The starting design was a 119-residue nanobody, set against a putative cell division protein from Gammaproteobacteria (possibly just one domain of it), with all three CDRs and part of the framework touching the target. Every structure and every change in binding described here was computed, not measured. Residues are numbered sequentially along each chain, without an antibody numbering scheme.

Target sequence: MNNQGQAFTPRELANYEHLPQLFGPQRAQQQVMQQYQALSQMLRPLGFSIARLELRERGSWFLTTGAGSSGPGIELLLGRDRLVEKMRRFIAIYDKTLKEQITNIASVDLRYANGLAVGWREPAAPTTAKPAVAKN

Starting nanobody: QVKLEESGGGLVQAGRSLRLSCAASEHLDNFILIGWFRQAPGKERESVAVILNFEGSISYADSVKGRFTISRDNAKKTLYLQMNSLKPEDTAVYYCAAILVGSRREFSWGQGTQVTVSS

CDR3 ran alongside a short target strand, Gln21 to Phe23, where the binder's Gly102 made a backbone-to-backbone hydrogen bond with the target's Leu22. From CDR1, Ile32 lay against the target's Leu22 and Met33, and Leu33 against its Tyr16 and Leu19. From CDR2, Phe54 rested on the target's Leu19, Pro20 and Tyr36. Framework Ser47 hydrogen-bonded to the target's helical Glu12. Each trial edited the best binder so far, the incumbent.

Trial 1 combined p.Leu52His, p.Val101Leu and p.Arg104Met. Leu52, in CDR2, had packed on the target's Tyr16. In CDR3, Val101 had contacted target Leu22 and Gln29, with a backbone hydrogen bond to the latter, and Arg104 had grazed Phe23. The variant's predicted affinity decreased sharply. The pose shifted, His52 hardly reached Tyr16, Leu101 kept the packing but lost the hydrogen bond, and Met104 only brushed Gln21. The edits may have disturbed the binder's seating, but none could be singled out.

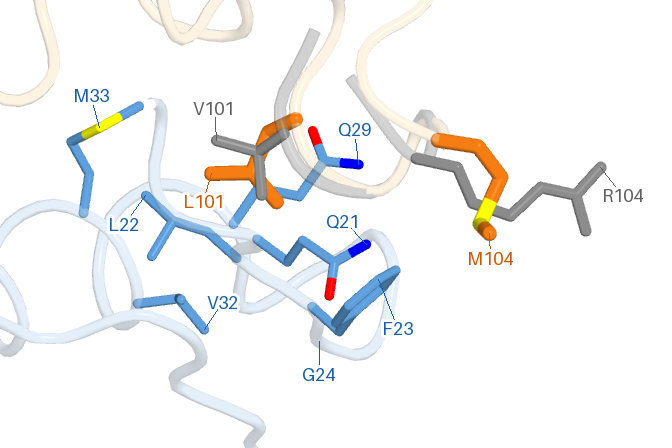
Edits p.Val101Leu and p.Arg104Met near target Gln21, Leu22, Phe23 and Gln29, with old side chains gray, new ones orange and target residues blue. Here and below, any dashes link polar atoms that lie close in one sampled model; some don't hold up in repeat predictions, and the text doesn't count them.

Trial 2 made p.Phe31Gly, at a CDR1 residue that only skimmed the target's Met33. The edit seemed inconsequential for predicted binding and was not kept. Gly31 was just as peripheral, while Val101 and Arg104 settled against target Phe23. The ring had apparently contributed little to the interface.

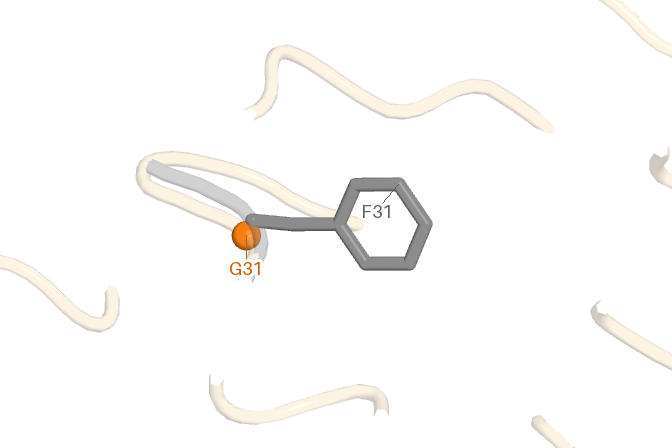
The site of p.Phe31Gly, with no target residue close enough to be drawn.

Trial 3 made p.Arg105Asn in CDR3. The arginine had hydrogen-bonded to the target backbone at Glu17 and Leu19 and lain against Leu19 and Gln21. The computed verdict was stabilizing for binding, and the variant became the incumbent. Asn105 bonded to the backbone of Pro20 and stayed against Gln21. A short amide can probably satisfy this exposed backbone at less cost than ordering a long, flexible arginine.

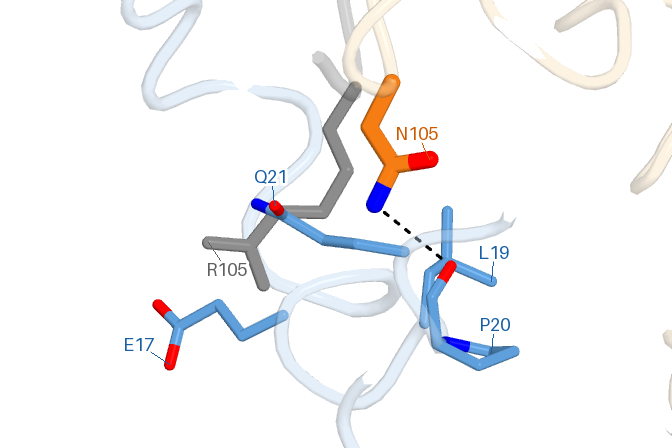
Edit p.Arg105Asn beside target Glu17, Leu19, Pro20 and Gln21.

Trial 4 examined p.Leu100Phe, at a CDR3 residue that leaned on the target's Gln29. Modelled binding was diminished, and the leucine stayed. Phe100 still touched only Gln29, while Val101 gained target Phe23 and Met33, and Ile32 lost Met33. The larger ring found no new partner and may simply have displaced its neighbors.

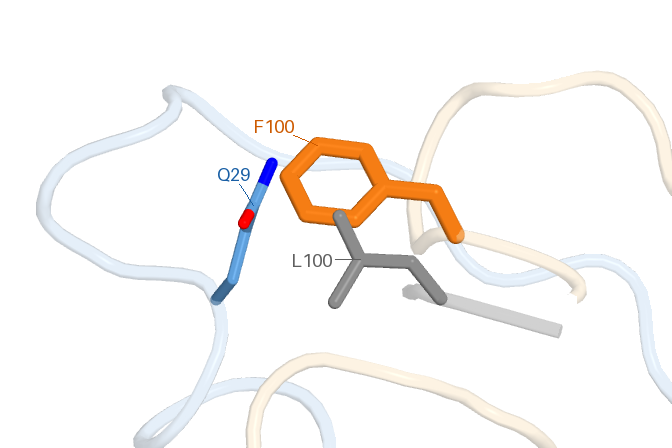
Edit p.Leu100Phe next to target Gln29.

Trial 5 brought together p.Asn30Arg, p.Phe54Leu and p.Arg104Leu. Asn30, in CDR1, had touched the target's Gln29, Phe54 had covered Leu19, Pro20 and Tyr36, and Arg104 had rested on Phe23. Once these edits were made, the predicted interaction was severely undermined. Arg30 hydrogen-bonded to Gln29 and Leu104 remained on Phe23, but Leu54 traded Leu19 for Met33. The binder's Leu33 also came off Leu19, and Ile32 off Met33. Poorer cover of this hydrophobic patch was a plausible cause, although no edit was tested alone.

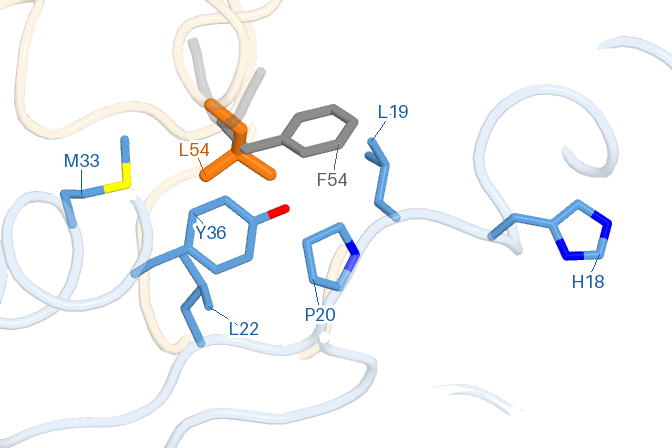
Edit p.Phe54Leu among target Leu19, Pro20, Met33 and Tyr36.

Trial 6 paired p.Asp29Leu with p.Leu52Arg. Asp29, in CDR1, had been at the fringe of the target's Gln30 and Met33, and Leu52 had sat on Tyr16. Predicted affinity increased, and both edits entered the incumbent. Leu29 packed on Gln30, whereas Arg52 only brushed Asn15 and Tyr16. Elsewhere, Asn30 hydrogen-bonded to target Gln29, and framework Phe37 and Gln39 reached target Phe8 and Gln6, respectively. Replacing a carboxylate with a side chain that could lie on the helix may have helped, but the credit belonged to the pair. Evidently a leucine on Tyr16 was not indispensable.

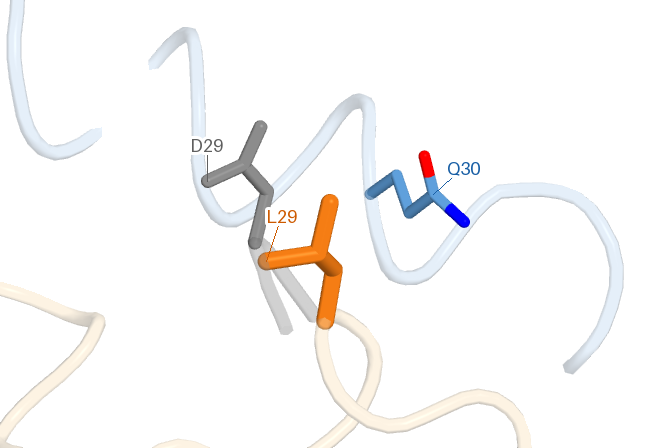
Edit p.Asp29Leu beside target Gln30.

Trial 7 made p.Val101Ile. The valine had packed on the target's Leu22, Phe23 and Gln29, with its backbone bonded to Gln29. The edit appeared to make little difference to computed binding, so the incumbent stood. Ile101 extended the packing to Met33 but lost the hydrogen bond, and the two changes may have roughly cancelled.

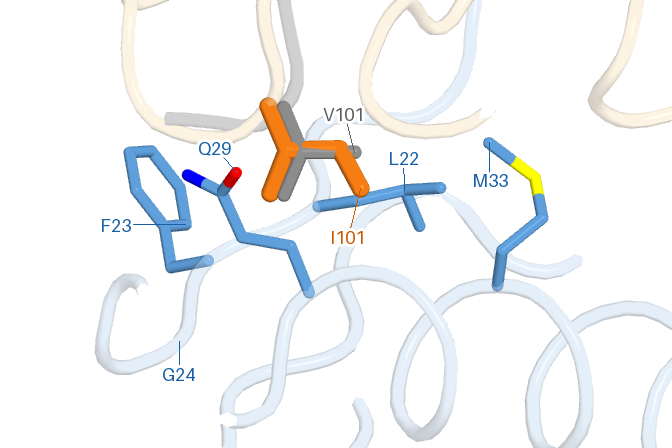
Edit p.Val101Ile among target Leu22, Phe23, Gln29 and Met33.

Trial 8 made p.Ile32Pro, at the CDR1 residue lying against the target's Leu22 and Met33. The prediction was strongly destabilizing for binding. Pro32 touched the same residues, but the hydrogen bonds from Asn30 to target Gln29 and from Gln39 to target Gln6 disappeared, as did Asn53's packing on Met33. Proline restricts the backbone and lacks an amide hydrogen, so it probably reshaped the loop, with effects beyond its own contacts.

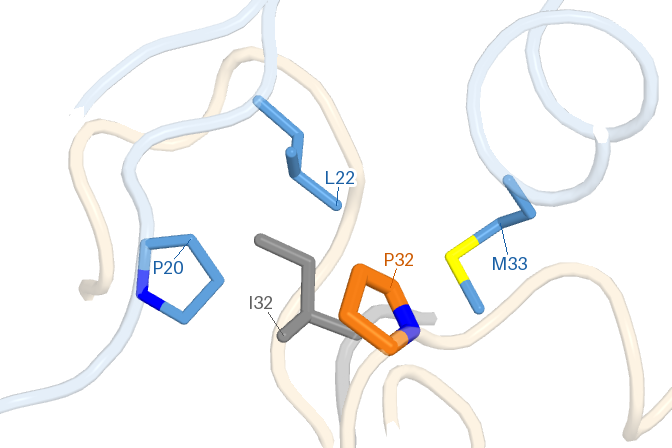
Edit p.Ile32Pro near target Pro20, Leu22 and Met33.

Trial 9 combined p.Val101Ile, p.Gly102Asn and p.Glu106Lys, all in CDR3. Val101 had contacted the target's Leu22, Phe23 and Gln29, Gly102 had paired with the Leu22 backbone, and Glu106 had no lasting partner. Modelled binding was enhanced, and all three edits were carried forward. Ile101 gave up the bond to Gln29 but reached Val32. Asn102 kept the backbone pairing, packed on Phe23 and hydrogen-bonded to the backbone of Gly24. Lys106 made no stable contact, and the binder's Arg104 came near the target's like-charged Arg52. Since the isoleucine alone had been neutral, Asn102 was the likeliest source of the gain, though a charge effect from Lys106 could not be excluded.

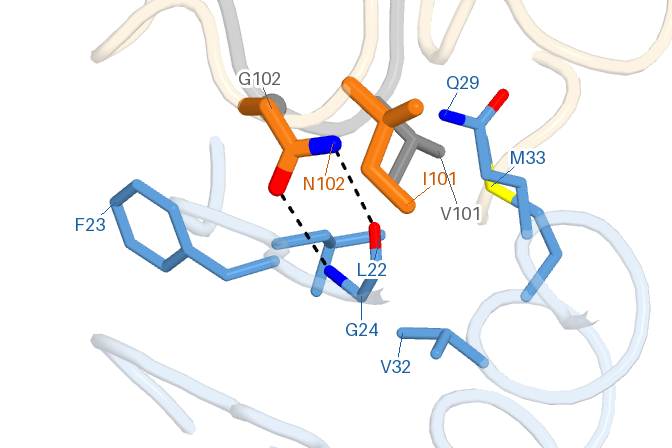
Edits p.Val101Ile and p.Gly102Asn against target Leu22, Phe23, Gly24, Gln29 and Val32.

Trial 10 made p.Phe31Leu, p.Glu55Asp and p.Gly56Asn. Phe31 had skimmed the target's Met33, and the two CDR2 residues had grazed Gln37. With these in place, the predicted interaction remained about as in the incumbent, and none was adopted. Leu31 and Asn56 stayed marginal, and Asp55 had no consistent contact. Asn53 picked up target Met33 as Ile32 lost it, and Ile101 left Val32. The edited positions seemed too far out on the rim to matter much.

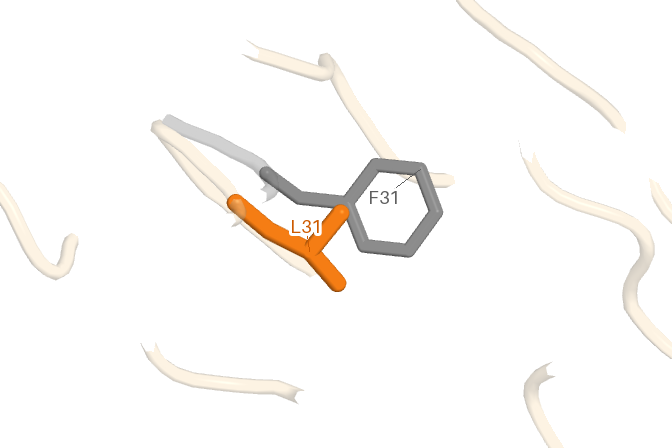
The site of p.Phe31Leu, where no target residue lies near enough to be drawn.

Trial 11 took p.Phe31Leu and p.Glu55Asp as a pair, again replacing residues that scarcely met the target's Met33 and Gln37. Predicted affinity was maintained, and the incumbent was unchanged. Neither new side chain engaged the target appreciably. The binder's Leu29, Asn30 and Ile32 lost contacts with the target helix, so those individual contacts were probably not decisive.

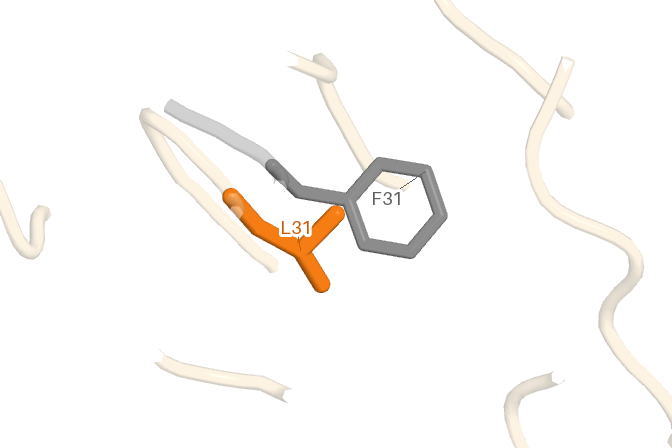
Edit p.Phe31Leu, shown without target residues because none is close enough.

Trial 12 made p.Asn102Thr. The asparagine had paired with the target's Leu22, packed on Phe23 and bonded to the Gly24 backbone. The edit looked highly unfavorable to predicted binding. Thr102 retained only the Leu22 pairing. Ile101 also came off Phe23, Asn105 lost its bond to Pro20, and Leu29 left Gln30. Glycine and asparagine both tolerate backbone angles that β-branched threonine disfavors, so the loop may have needed that freedom as well as the amide's reach.

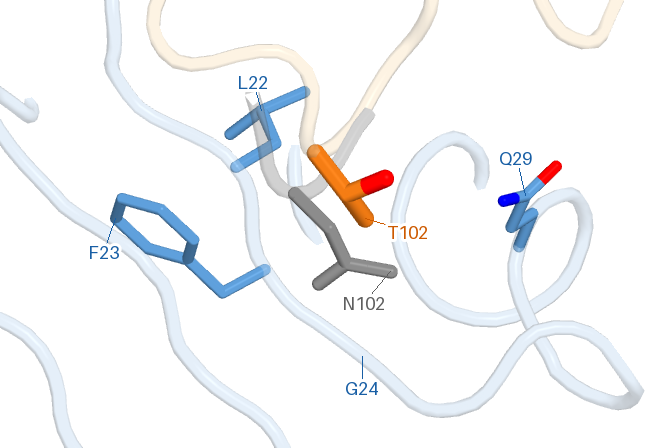
Edit p.Asn102Thr beside target Leu22, Phe23, Gly24 and Gln29.

Trial 13 paired p.Glu55Gln with p.Asn102Tyr. Glu55 had grazed the target's Gln37, and Asn102 had held the stretch from Leu22 to Gly24. The computed verdict was markedly destabilizing for binding. Gln55 had no steady partner. Tyr102 spread over Leu22 through Gln26, plus Gln29 and Val32, and bonded to the Pro25 backbone, but the backbone pairing with Leu22 was gone. Ile32 lost target Leu22 and Met33, both now touched by Phe54. The bulky ring was the likelier culprit, though it was not isolated, and its broad contact apparently could not replace the original fit along the strand.

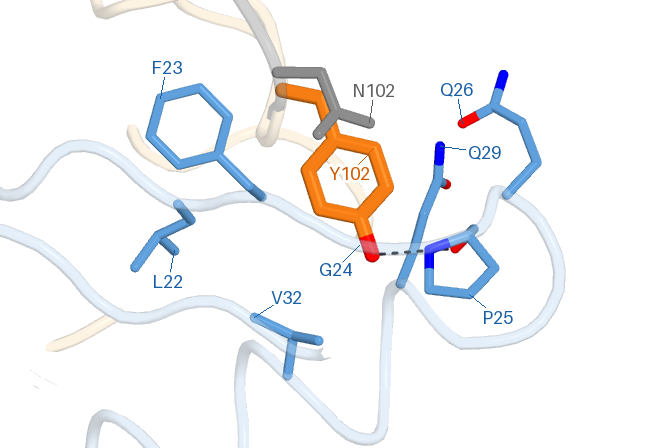
Edit p.Asn102Tyr against target Leu22 through Gln26, Gln29 and Val32.

Trial 14 examined p.Asn105Arg and p.Lys106Glu, restoring both starting residues. Asn105 had bonded to the target backbone at Leu19 and Pro20 and touched Gln21, while Lys106 had no regular contact. Modelled binding was diminished. Arg105 bonded to Leu19 and packed on Leu19 and Gln21, but missed Pro20, and Glu106 remained unengaged. Ile101 and Arg104 left target Phe23, and Ser47 lost a bond to Tyr16. This agreed with the preference for asparagine in trial 3, although the charge reversal at 106 may have contributed.

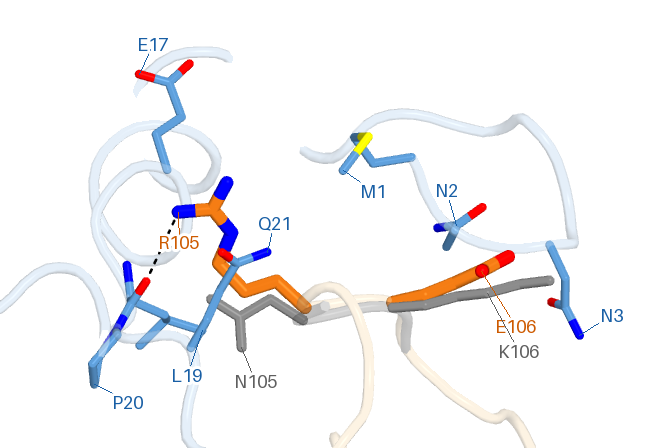
Edits p.Asn105Arg and p.Lys106Glu, with target residues including Glu17, Leu19, Pro20 and Gln21.

Trial 15 combined p.Ile101Ser, p.Arg104Thr and p.Lys106Gln. Ile101 had packed on the target's Leu22, Phe23, Gln29 and Val32, Arg104 had lain on Phe23 near the target's Arg52, and Lys106 had no fixed partner. Once the edits were made, the predicted interaction was weakened. Ser101 offered only a hydrogen bond to Gln29, and neither Thr104 nor Gln106 held the target. Lost hydrophobic packing probably outweighed any relief of charge repulsion, but the edits' shares could not be separated.

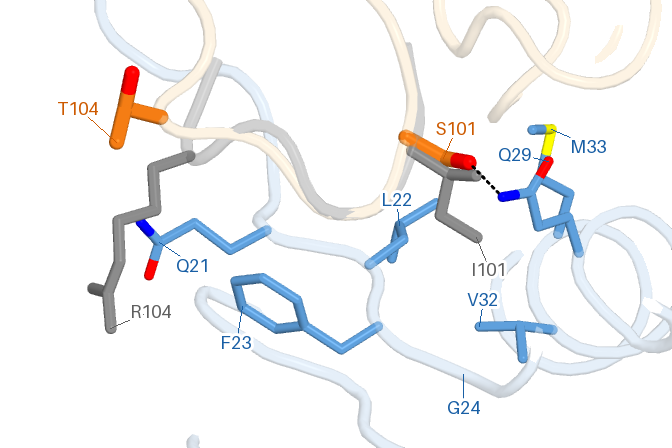
Edits p.Ile101Ser and p.Arg104Thr near target Leu22, Phe23, Gln29 and Val32.

Trial 16 made p.Gly56Asn alone, at a residue just within reach of the target's Gln37. Predicted affinity was essentially maintained, and the glycine stayed. Asn56 did hydrogen-bond to Gln37, but such a bond at the rim probably gained little over the bonds to water that it replaced.

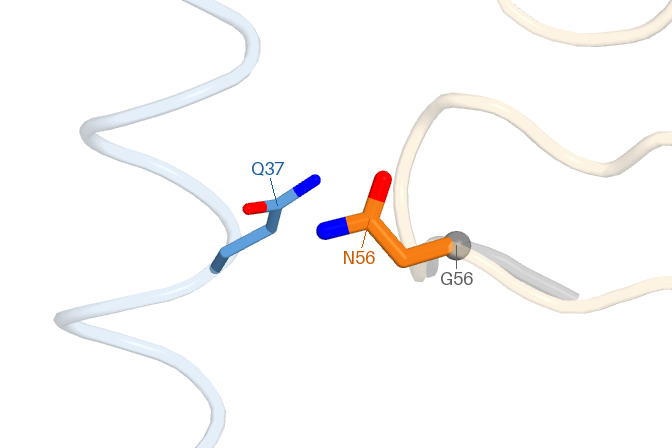
Edit p.Gly56Asn next to target Gln37.

The best design overall was the incumbent from trial 9, carrying p.Asp29Leu, p.Leu52Arg, p.Val101Ile, p.Gly102Asn, p.Arg105Asn and p.Glu106Lys. It was predicted to bind far better than the start, and its interface was modelled with confidence.

Final nanobody: QVKLEESGGGLVQAGRSLRLSCAASEHLLNFILIGWFRQAPGKERESVAVIRNFEGSISYADSVKGRFTISRDNAKKTLYLQMNSLKPEDTAVYYCAAILINSRNKFSWGQGTQVTVSS

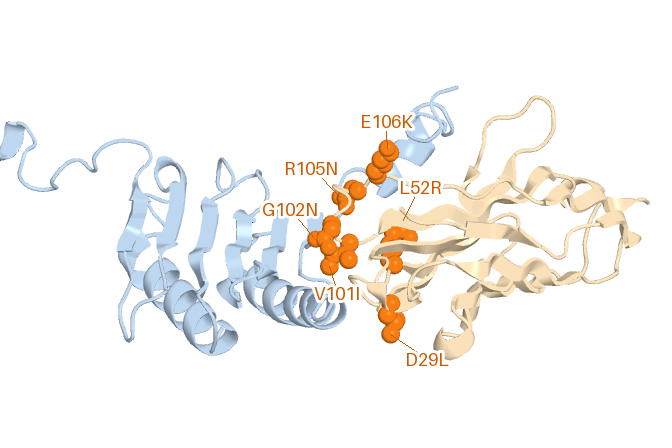
The whole final complex, with the target pale blue, the binder pale orange and side chains that differ from the start as orange spheres.

Above all, the predictions favored a CDR3 fitted closely to the target's backbone from Leu19 to Gly24. That meant asparagine at binder positions 102 and 105, backbone pairing with the target's Leu22, and valine or isoleucine at 101 against Leu22 and Phe23. The adjoining hydrophobic surface, including Tyr16, Leu19, Pro20, Met33 and Tyr36, was covered by the binder's Ile32, Leu33 and the aromatic Phe54. Framework Phe37 and Trp109, with CDR3 Phe107, gathered on the target's Phe8, though none of these was varied. Leu29 and Arg52 were favored as a pair, while binder positions 31, 55 and 56 offered little to gain.

The predictions argued against proline at binder position 32, phenylalanine at 100, threonine at 102 and arginine at 105. Less certainly, since they came with other edits, they also disfavored tyrosine at 102, leucine at 54, leucine or serine at 101, and replacing Arg104. Extra contacts alone did not improve predicted binding, and preserving the loops' fit along the target strand appeared to matter more.